# Nanobody variants against the peptidase C51 domain of PcsB

The nanobody covers a surface made mostly of loops, with some strand and helix, on the peptidase C51 domain of PcsB, a peptidoglycan hydrolase from Streptococcus pneumoniae. All structures here are modeled, and every statement about binding is a prediction drawn from those models, not a measurement.

Target sequence: SAAAPVRAKVRPTYSTNASSYPIGECTWGVKTLAPWAGDYWGNGAQWATSAAAAGFRTGSTPQVGAIACWNDGGYGHVAVVTAVESTTRIQVSESNYAGNRTIGNHRGWFNPTTTSEGFVTYIY

Starting nanobody: QLQLVESGGGLVQAGGSLRLSCTASGSAFIMGWFRQGPGKEREFVAVILVSGGTTYYVDSVKGRFTISRDNAKNTLYLQMNSLKSEDTAVYYCAAQVTVWSGFDYWGKGTRVTVSS

Co-folded model of the target and the binder:
């Protein structure tokens, strides 16, 4: 290929978050995208409860920029909502989806209420 | 190729106010302010979600700082009131053009010094 596209955009070398979240985990991915998330909110499944305790609003309606929080009874999952068509059709940016530990839009459009990740709540 | 240019920094006495501005050369999904104090890591200060105008602040500035945006001018503001010495830092404007790629665009920063 041509040499011109050799270099991706340079991301700053410093962290924009102080975090207990391991690099590559869903919680790390969301903290990177949404630095307003708390530093010690626990596993993905705990984030809705932790955020509510910290004074954030939570609810069942997706909004662009909200944090989707799935509770599967275990570790759960979190992602940042990037597009909304309806309560059953959204896009997100996330890490550690299906083992992919990079941040990205890994799913395209999907129904957030029917995934194996469990019950979804949004942090606003 | 989004460009961000900050202005409005300066020297101010504790209890005073400053207003920072950041002019953007184009559109973004999220814009915000970060700061880096002497000997510290860069930290989140405030963001605004361009769609809907939702704002978030780090706890230490809540009630004192207000982020806002003039969409017609692509200009982001940070009104800083009741300034404290711990607010001394270089303040950076930052943006996410693509939410899934994180804050990829940064200004050069504007220095704020709060003297006691």
């Amino acid at each position: 290929s041509a040499a011109a596209p050799v270099r991706a955009k340079v991301r700053p070398t410093y962290s924009t978050n102080a975090s207990s979240y391991p690099i590559g985990e869903c919680t790390w991915g969301v903290k990177t995208l949404a630095p307003w998330a708390g530093d010690y909110w626990g596993n993905g499944a705990q984030w809705a409860t932790s955020a509510a305790a910290a004074g954030f609003r939570t609810g069942s309606t997706p909004q662009v920029g909200a944090i989707a929080c799935w509770n599967d009874g275990g570790y759960g999952h979190v992602a940042v909502v990037t597009a909304v068509e309806s309560t059953t059709r959204i896009q997100v940016s996330e890490s550690n989806y299906a083992g992919n530990r990079t941040i990205g839009n890994h799913r395209g459009w999907f129904n957030p209420t029917t995934t194996s990740e469990g019950f979804v709540t949004y942090i606003y | 190729q989004l460009q961000l240019v900050e202005s409005g920094g300066g020297l101010v006495q504790a209890g005073g106010s400053l207003r920072l501005s950041c002019t953007a050369s184009g559109s973004a999904f999220i814009m915000g302010w970060f700061r880096q104090g002497p000997g510290k890591e860069r930290e989140f200060v405030a963001v605004i979600l361009v769609s809907g105008g939702t704002t978030y602040y780090v706890d230490s500035v809540k009630g004192r700082f207000t982020i806002s945006r003039d969409n017609a001018k692509n200009t982001l503001y940070l009104q800083m009131n009741s300034l404290k010495s711990e607010d001394t830092a270089v303040y950076y404007c930052a943006a996410q053009v693509t939410v899934w790629s994180g804050f990829d665009y940064w200004g050069k920063g504007t220095r704020v010094t709060v003297s006691s």

Residues are numbered sequentially along each chain, not by an antibody scheme. Each mutant is made from, and compared with, the parent sequence, meaning the best design up to that point.

1. T54N/W100L/S101T is predicted to strengthen binding greatly and becomes the parent sequence. Binder Trp100 lies against target Thr82, Ser93 and Gly104, whereas Leu100 hydrogen-bonds through its backbone to Ser93 and the Gly104 backbone. The smaller side chain may let the main chain approach more closely, though no change is tested alone. Binder Thr101 keeps the backbone bond to target Arg11, and Asn54 grazes target Arg57 and Gln63.

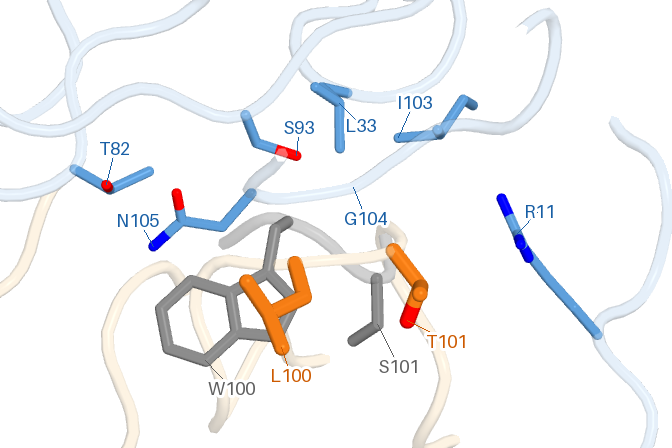
W100L/S101T near target Arg11, Thr82, Ser93 and Gly104, with old side chains gray, new ones orange and target residues blue. Each close-up shows one of several predicted models, with close polar atoms joined by dashes; the description keeps to bonds found in a majority of the models.

2. L49I/G52D/L100W is predicted to weaken binding sharply. In the parent sequence, Leu49 rests on target Trp36 and Gly65, while Gly52 has no steady contact. Restoring tryptophan may disrupt the backbone bonds of binder Leu100, but the mutant has no reliable pose in which to check this.

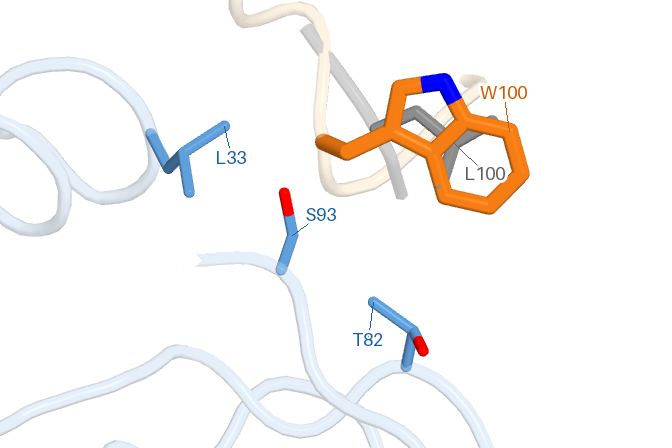
L100W with target Leu33, Thr82 and Ser93.

3. For L49K/Y56V, the prediction is much weaker binding. Binder Leu49 and Tyr56 both touch target Trp36, and the tyrosine also meets target Phe56 and Tyr124. The mutant cannot be placed with confidence, but adding a charge and removing a ring plausibly both suit this aromatic patch poorly.

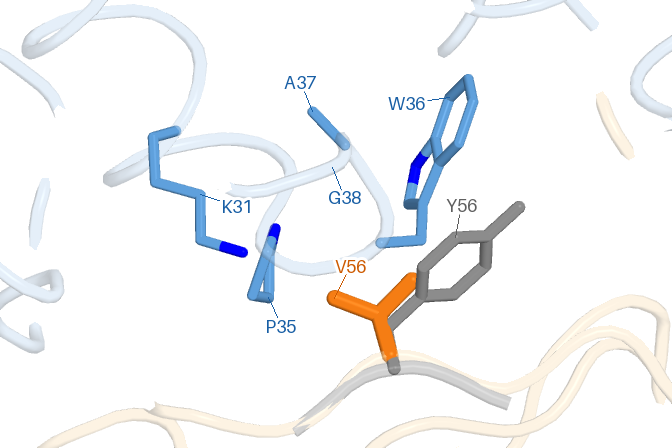
Y56V with target Pro35, Trp36 and Ala37.

4. V47M/Y56V is predicted to weaken binding greatly. Both changes alter binder residues that lean on target Trp36, and the resulting pose is uncertain. Methionine may be too long for its space, and valine too short to span the three target rings that tyrosine reaches.

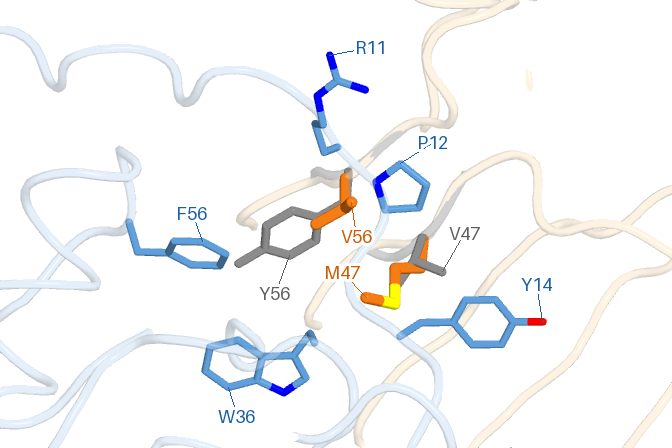
V47M/Y56V with target Tyr14, Trp36 and Phe56.

5. With L49S/F103I, predicted binding weakens markedly. Serine offers little of the nonpolar surface that binder Leu49 presents to target Trp36, and isoleucine lacks the ring that binder Phe103 sets against target Pro35. Aromatic rings pair well with proline, so either loss could matter, but no dependable pose emerges.

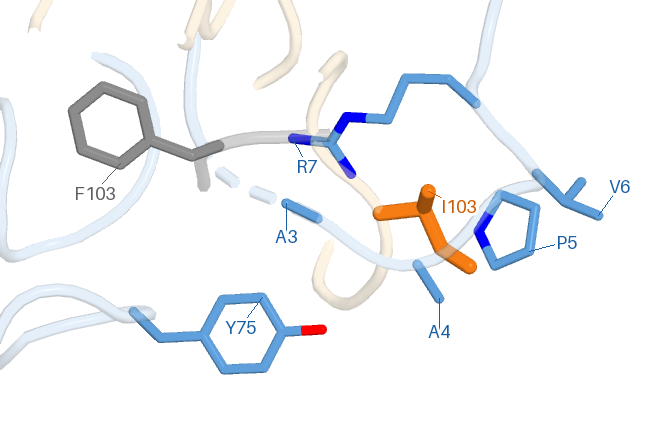
F103I with target Pro5, Val6, Arg7 and Tyr75.

6. N54H/Y56F/L100V is predicted to weaken binding severely. The binder loses the Tyr56 hydroxyl, gains a ring at the lightly engaged position 54, and gains a branch beside the backbone that bonds to target Ser93 and Gly104. That branch might hinder the bonds, but the pose is uncertain and the effects cannot be separated.

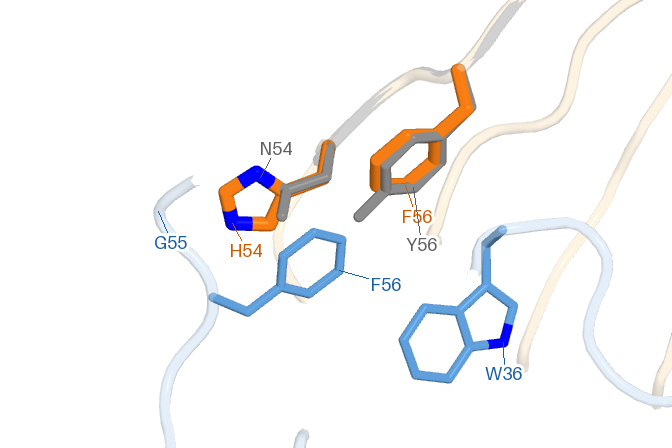
N54H/Y56F with target Trp36, Gly55 and Phe56.

7. F29H/L100Q gives far weaker predicted binding. Two hydrophobic binder residues become polar: Phe29, which covers target Val64 and Thr82, and Leu100, beside target Ser93 and Gly104. Lost nonpolar packing is a reasonable guess, although the model does not settle on an interface.

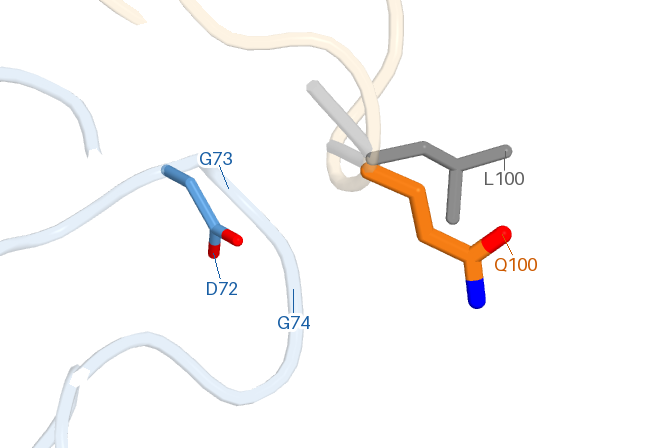
L100Q with target Asp72, Gly73 and Gly74.

8. F29V/V99T/L100T is predicted to weaken binding greatly. Binder Phe29 and Val99 both press on target Thr82, and the backbones of Val99 and Leu100 bond to target Ser93. Shrinking one side chain and making two polar may undo this cluster, though the new contacts cannot be trusted.

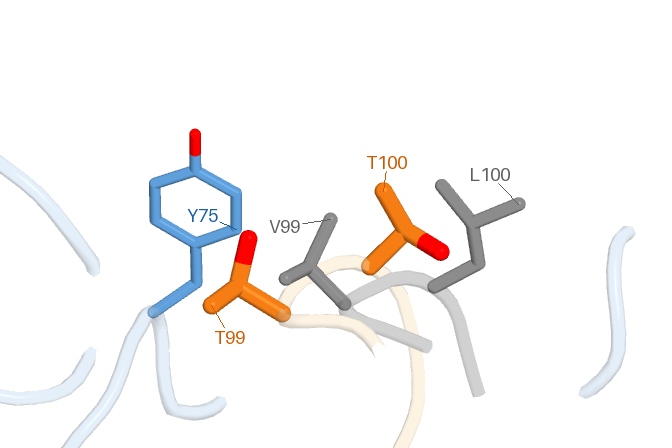
V99T/L100T with target Tyr75.

9. I30L/S51E/G52D weakens predicted binding by a wide margin. Binder Ile30 only brushes target Trp36, and Ser51 and Gly52 have no steady partners, so the old contacts do not explain the result. Two added negative charges or the loss of glycine's flexibility could contribute. The mutant's placement is unresolved.

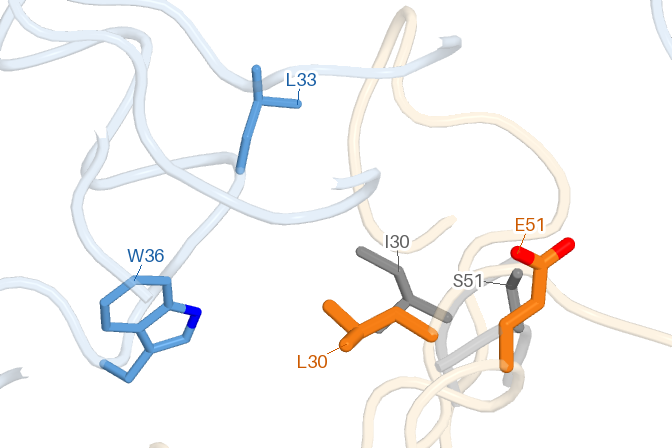
I30L/S51E with target Leu33 and Trp36.

10. N54Q/V99L/G102V is predicted to weaken binding sharply. All three binder residues grow, and no reliable pose results. Val99 already fits against target Thr82, and Gly102 skims target Arg11 and Leu33, so this binder loop may have little room for bulk at either spot.

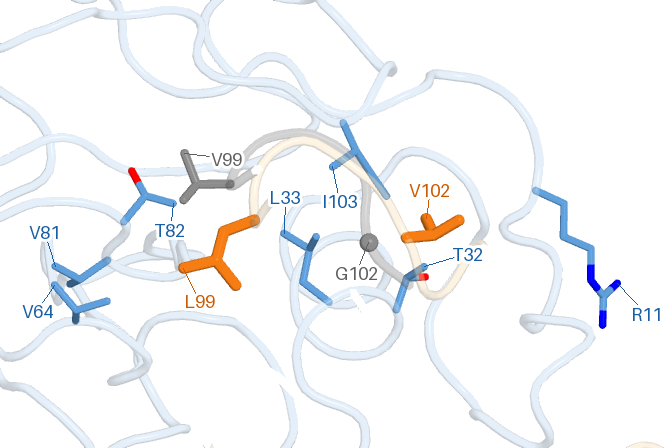
V99L/G102V with target Arg11, Leu33 and Thr82.

11. V47M alone is predicted to weaken binding greatly. Methionine still touches target Trp36, but packing is lost between binder Phe29 and target Val64, binder Leu49 and target Trp36, and binder Tyr56 and target Phe56. New hydrogen bonds from binder Gln1 and Asn54 to target Arg7 and Gln63, respectively, do not compensate. The longer side chain seems to prop its neighbors away from the surface.

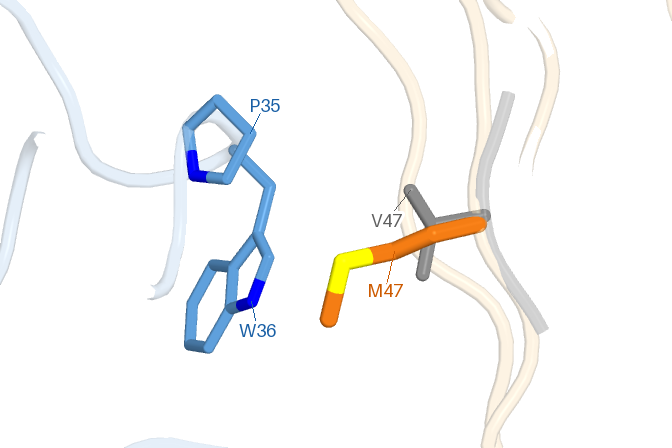
V47M with target Pro35 and Trp36.

12. With Y56M, predicted binding is much weaker, and the pose is uncertain. Methionine is hydrophobic but flexible, and probably cannot replace the flat ring that binder Tyr56 fits among target Trp36, Phe56 and Tyr124.

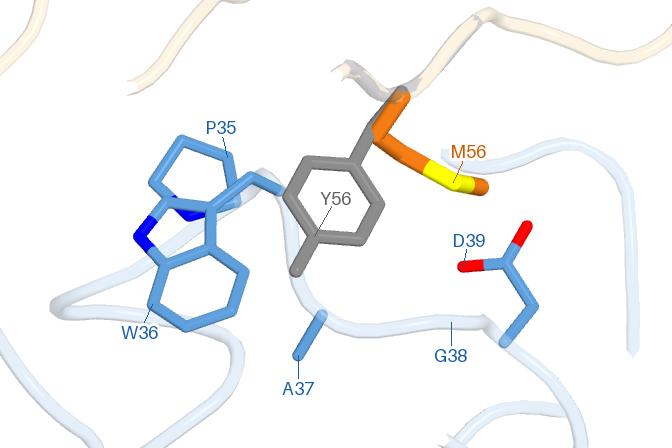
Y56M with target Pro35, Trp36 and Ala37.

13. Y56L is predicted to weaken binding severely, again without a trustworthy pose. As a second isolated change at this binder position, it suggests that the target's three aromatic residues call for a ring's shape and reach as well as nonpolar bulk.

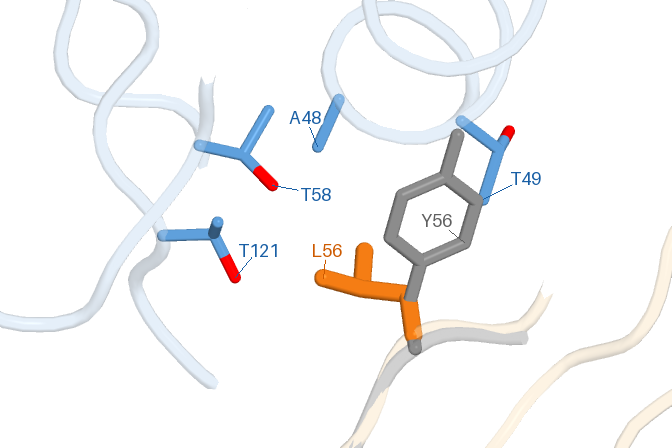
Y56L with target Ala48, Thr49, Thr58 and Thr121.

14. L49I/T101S is predicted to strengthen binding, and both changes enter the parent sequence. Binder Ile49 keeps target Trp36 and Gly65 and adds Val64, perhaps because its branching fits better. Ser101, the starting residue, gives up the backbone bond to target Arg11 and only grazes Thr32 and Leu33. Elsewhere, binder Asn54 bonds to target Gln63, and Leu100 trades its bond to target Ser93 for packing against Gly104. Neither change can be credited alone.

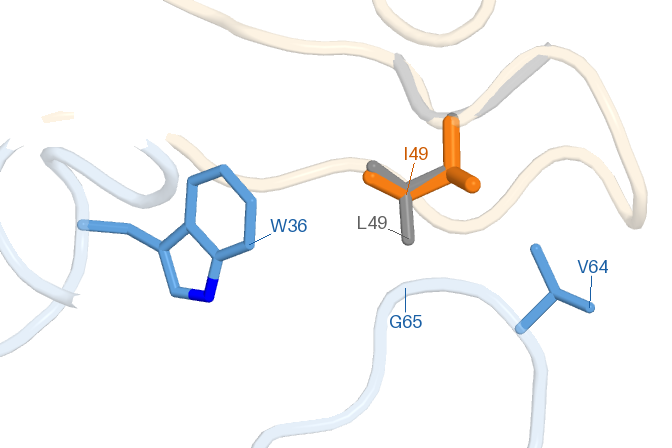
L49I with target Trp36, Val64 and Gly65.

15. Q96L is predicted to strengthen binding slightly and is carried forward. Binder Gln96 both touches target Leu33 and hydrogen-bonds to its backbone, while leucine keeps only the packing. A nonpolar side chain is cheaper to bury, which may offset the lost bond. Binder Ile30 also settles against target Trp36, while Ile49 leaves target Val64.

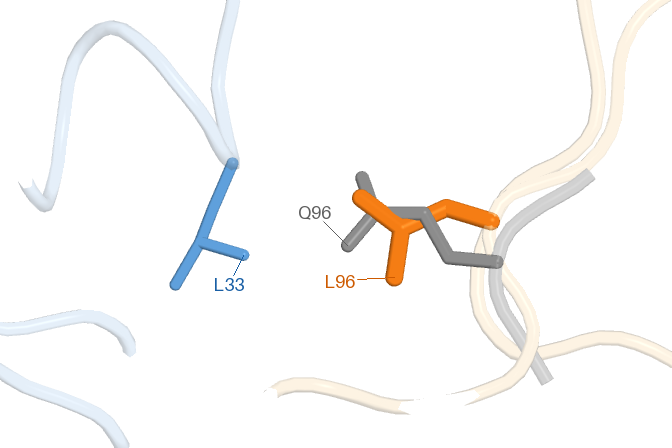
Q96L with target Leu33.

16. F29Q/Y56F/L96W is predicted to weaken binding. Binder Phe29 covers target Val64, Gly65 and Thr82, whereas glutamine scarcely reaches Val64. Binder Phe56 keeps all three aromatic partners, and Trp96 reaches target Val80 as well as Leu33. The pose shifts, however, and binder Ile30 and Ile49 both lose target Trp36. The missing ring at position 29 or the bulk at 96 could be responsible.

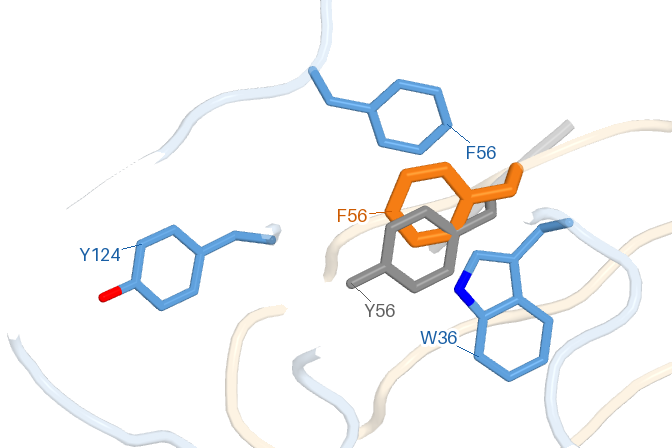
Y56F with target Trp36, Phe56 and Tyr124.

17. For Y56V/Y105Q, predicted binding weakens greatly, and the model finds no convincing pose. Binder Tyr105 makes only glancing contact with target Lys9, so removing Tyr56 from the target's aromatic patch is the likelier cause, in line with mutants 12 and 13.

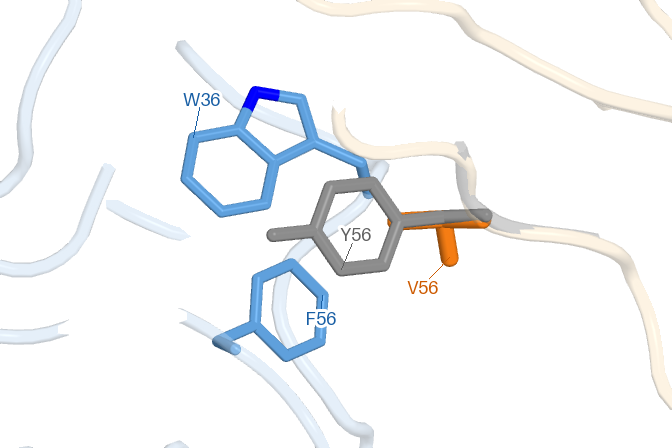
Y56V with target Trp36 and Phe56.

18. S101L/D104F is predicted to weaken binding sharply. Binder Asp104 lies against target Lys9 and forms a salt bridge with Arg11, whereas phenylalanine turns to target Pro35. Binder Leu101 gains a backbone bond to target Arg11, but binder Arg42 loses its hold on target Tyr14 and Ser15. Removing the negative charge beside two basic target residues is a plausible, though not isolated, cause.

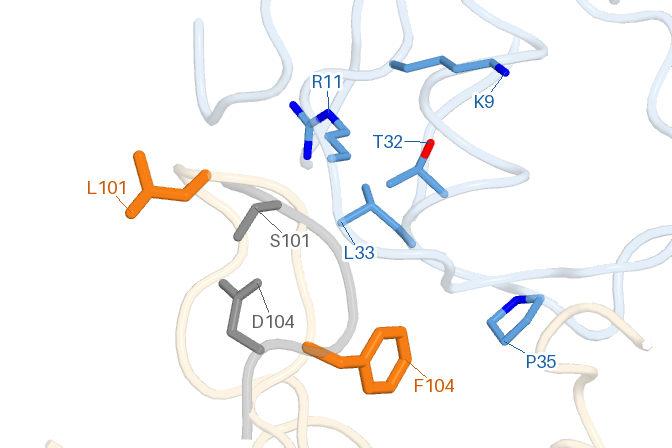
S101L/D104F with target Lys9, Arg11 and Pro35.

The best design is mutant 15, which differs from the start by L49I/T54N/Q96L/W100L and is predicted to bind far more strongly.

Final sequence: QLQLVESGGGLVQAGGSLRLSCTASGSAFIMGWFRQGPGKEREFVAVIIVSGGNTYYVDSVKGRFTISRDNAKNTLYLQMNSLKSEDTAVYYCAALVTVLSGFDYWGKGTRVTVSS

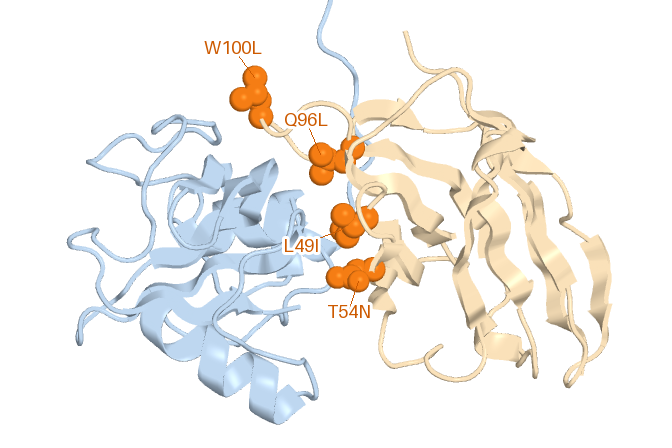
The final complex, with the target pale blue, the binder pale orange and the side chains that differ from the start as orange spheres.

The predictions favor a closely fitted hydrophobic cluster around target Trp36, built from binder Ile30, Phe44, Val47, Ile49 and Tyr56. Single changes give the firmest evidence, supporting an aromatic ring at 56, a compact valine at 47 and, slightly, leucine at 96 against target Leu33.

The remaining preferences rest on modeled contacts and combined changes. They point to binder Phe29 over target Val64 and Thr82, Phe103 on target Pro35, and Arg42 and Trp106 against target Pro12 and Tyr14. Binder Val99 and Leu100 suit the region of target Ser93, while Asn54 hydrogen-bonds to target Gln63 and Asp104 pairs with target Arg11. The predictions disfavor aliphatic replacements for binder Tyr56 and a longer side chain at 47. Less certainly, they also disfavor polar residues at 29, 49 or 100, tryptophan at 100, acidic residues at 51 and 52, and loss of the negative charge at 104.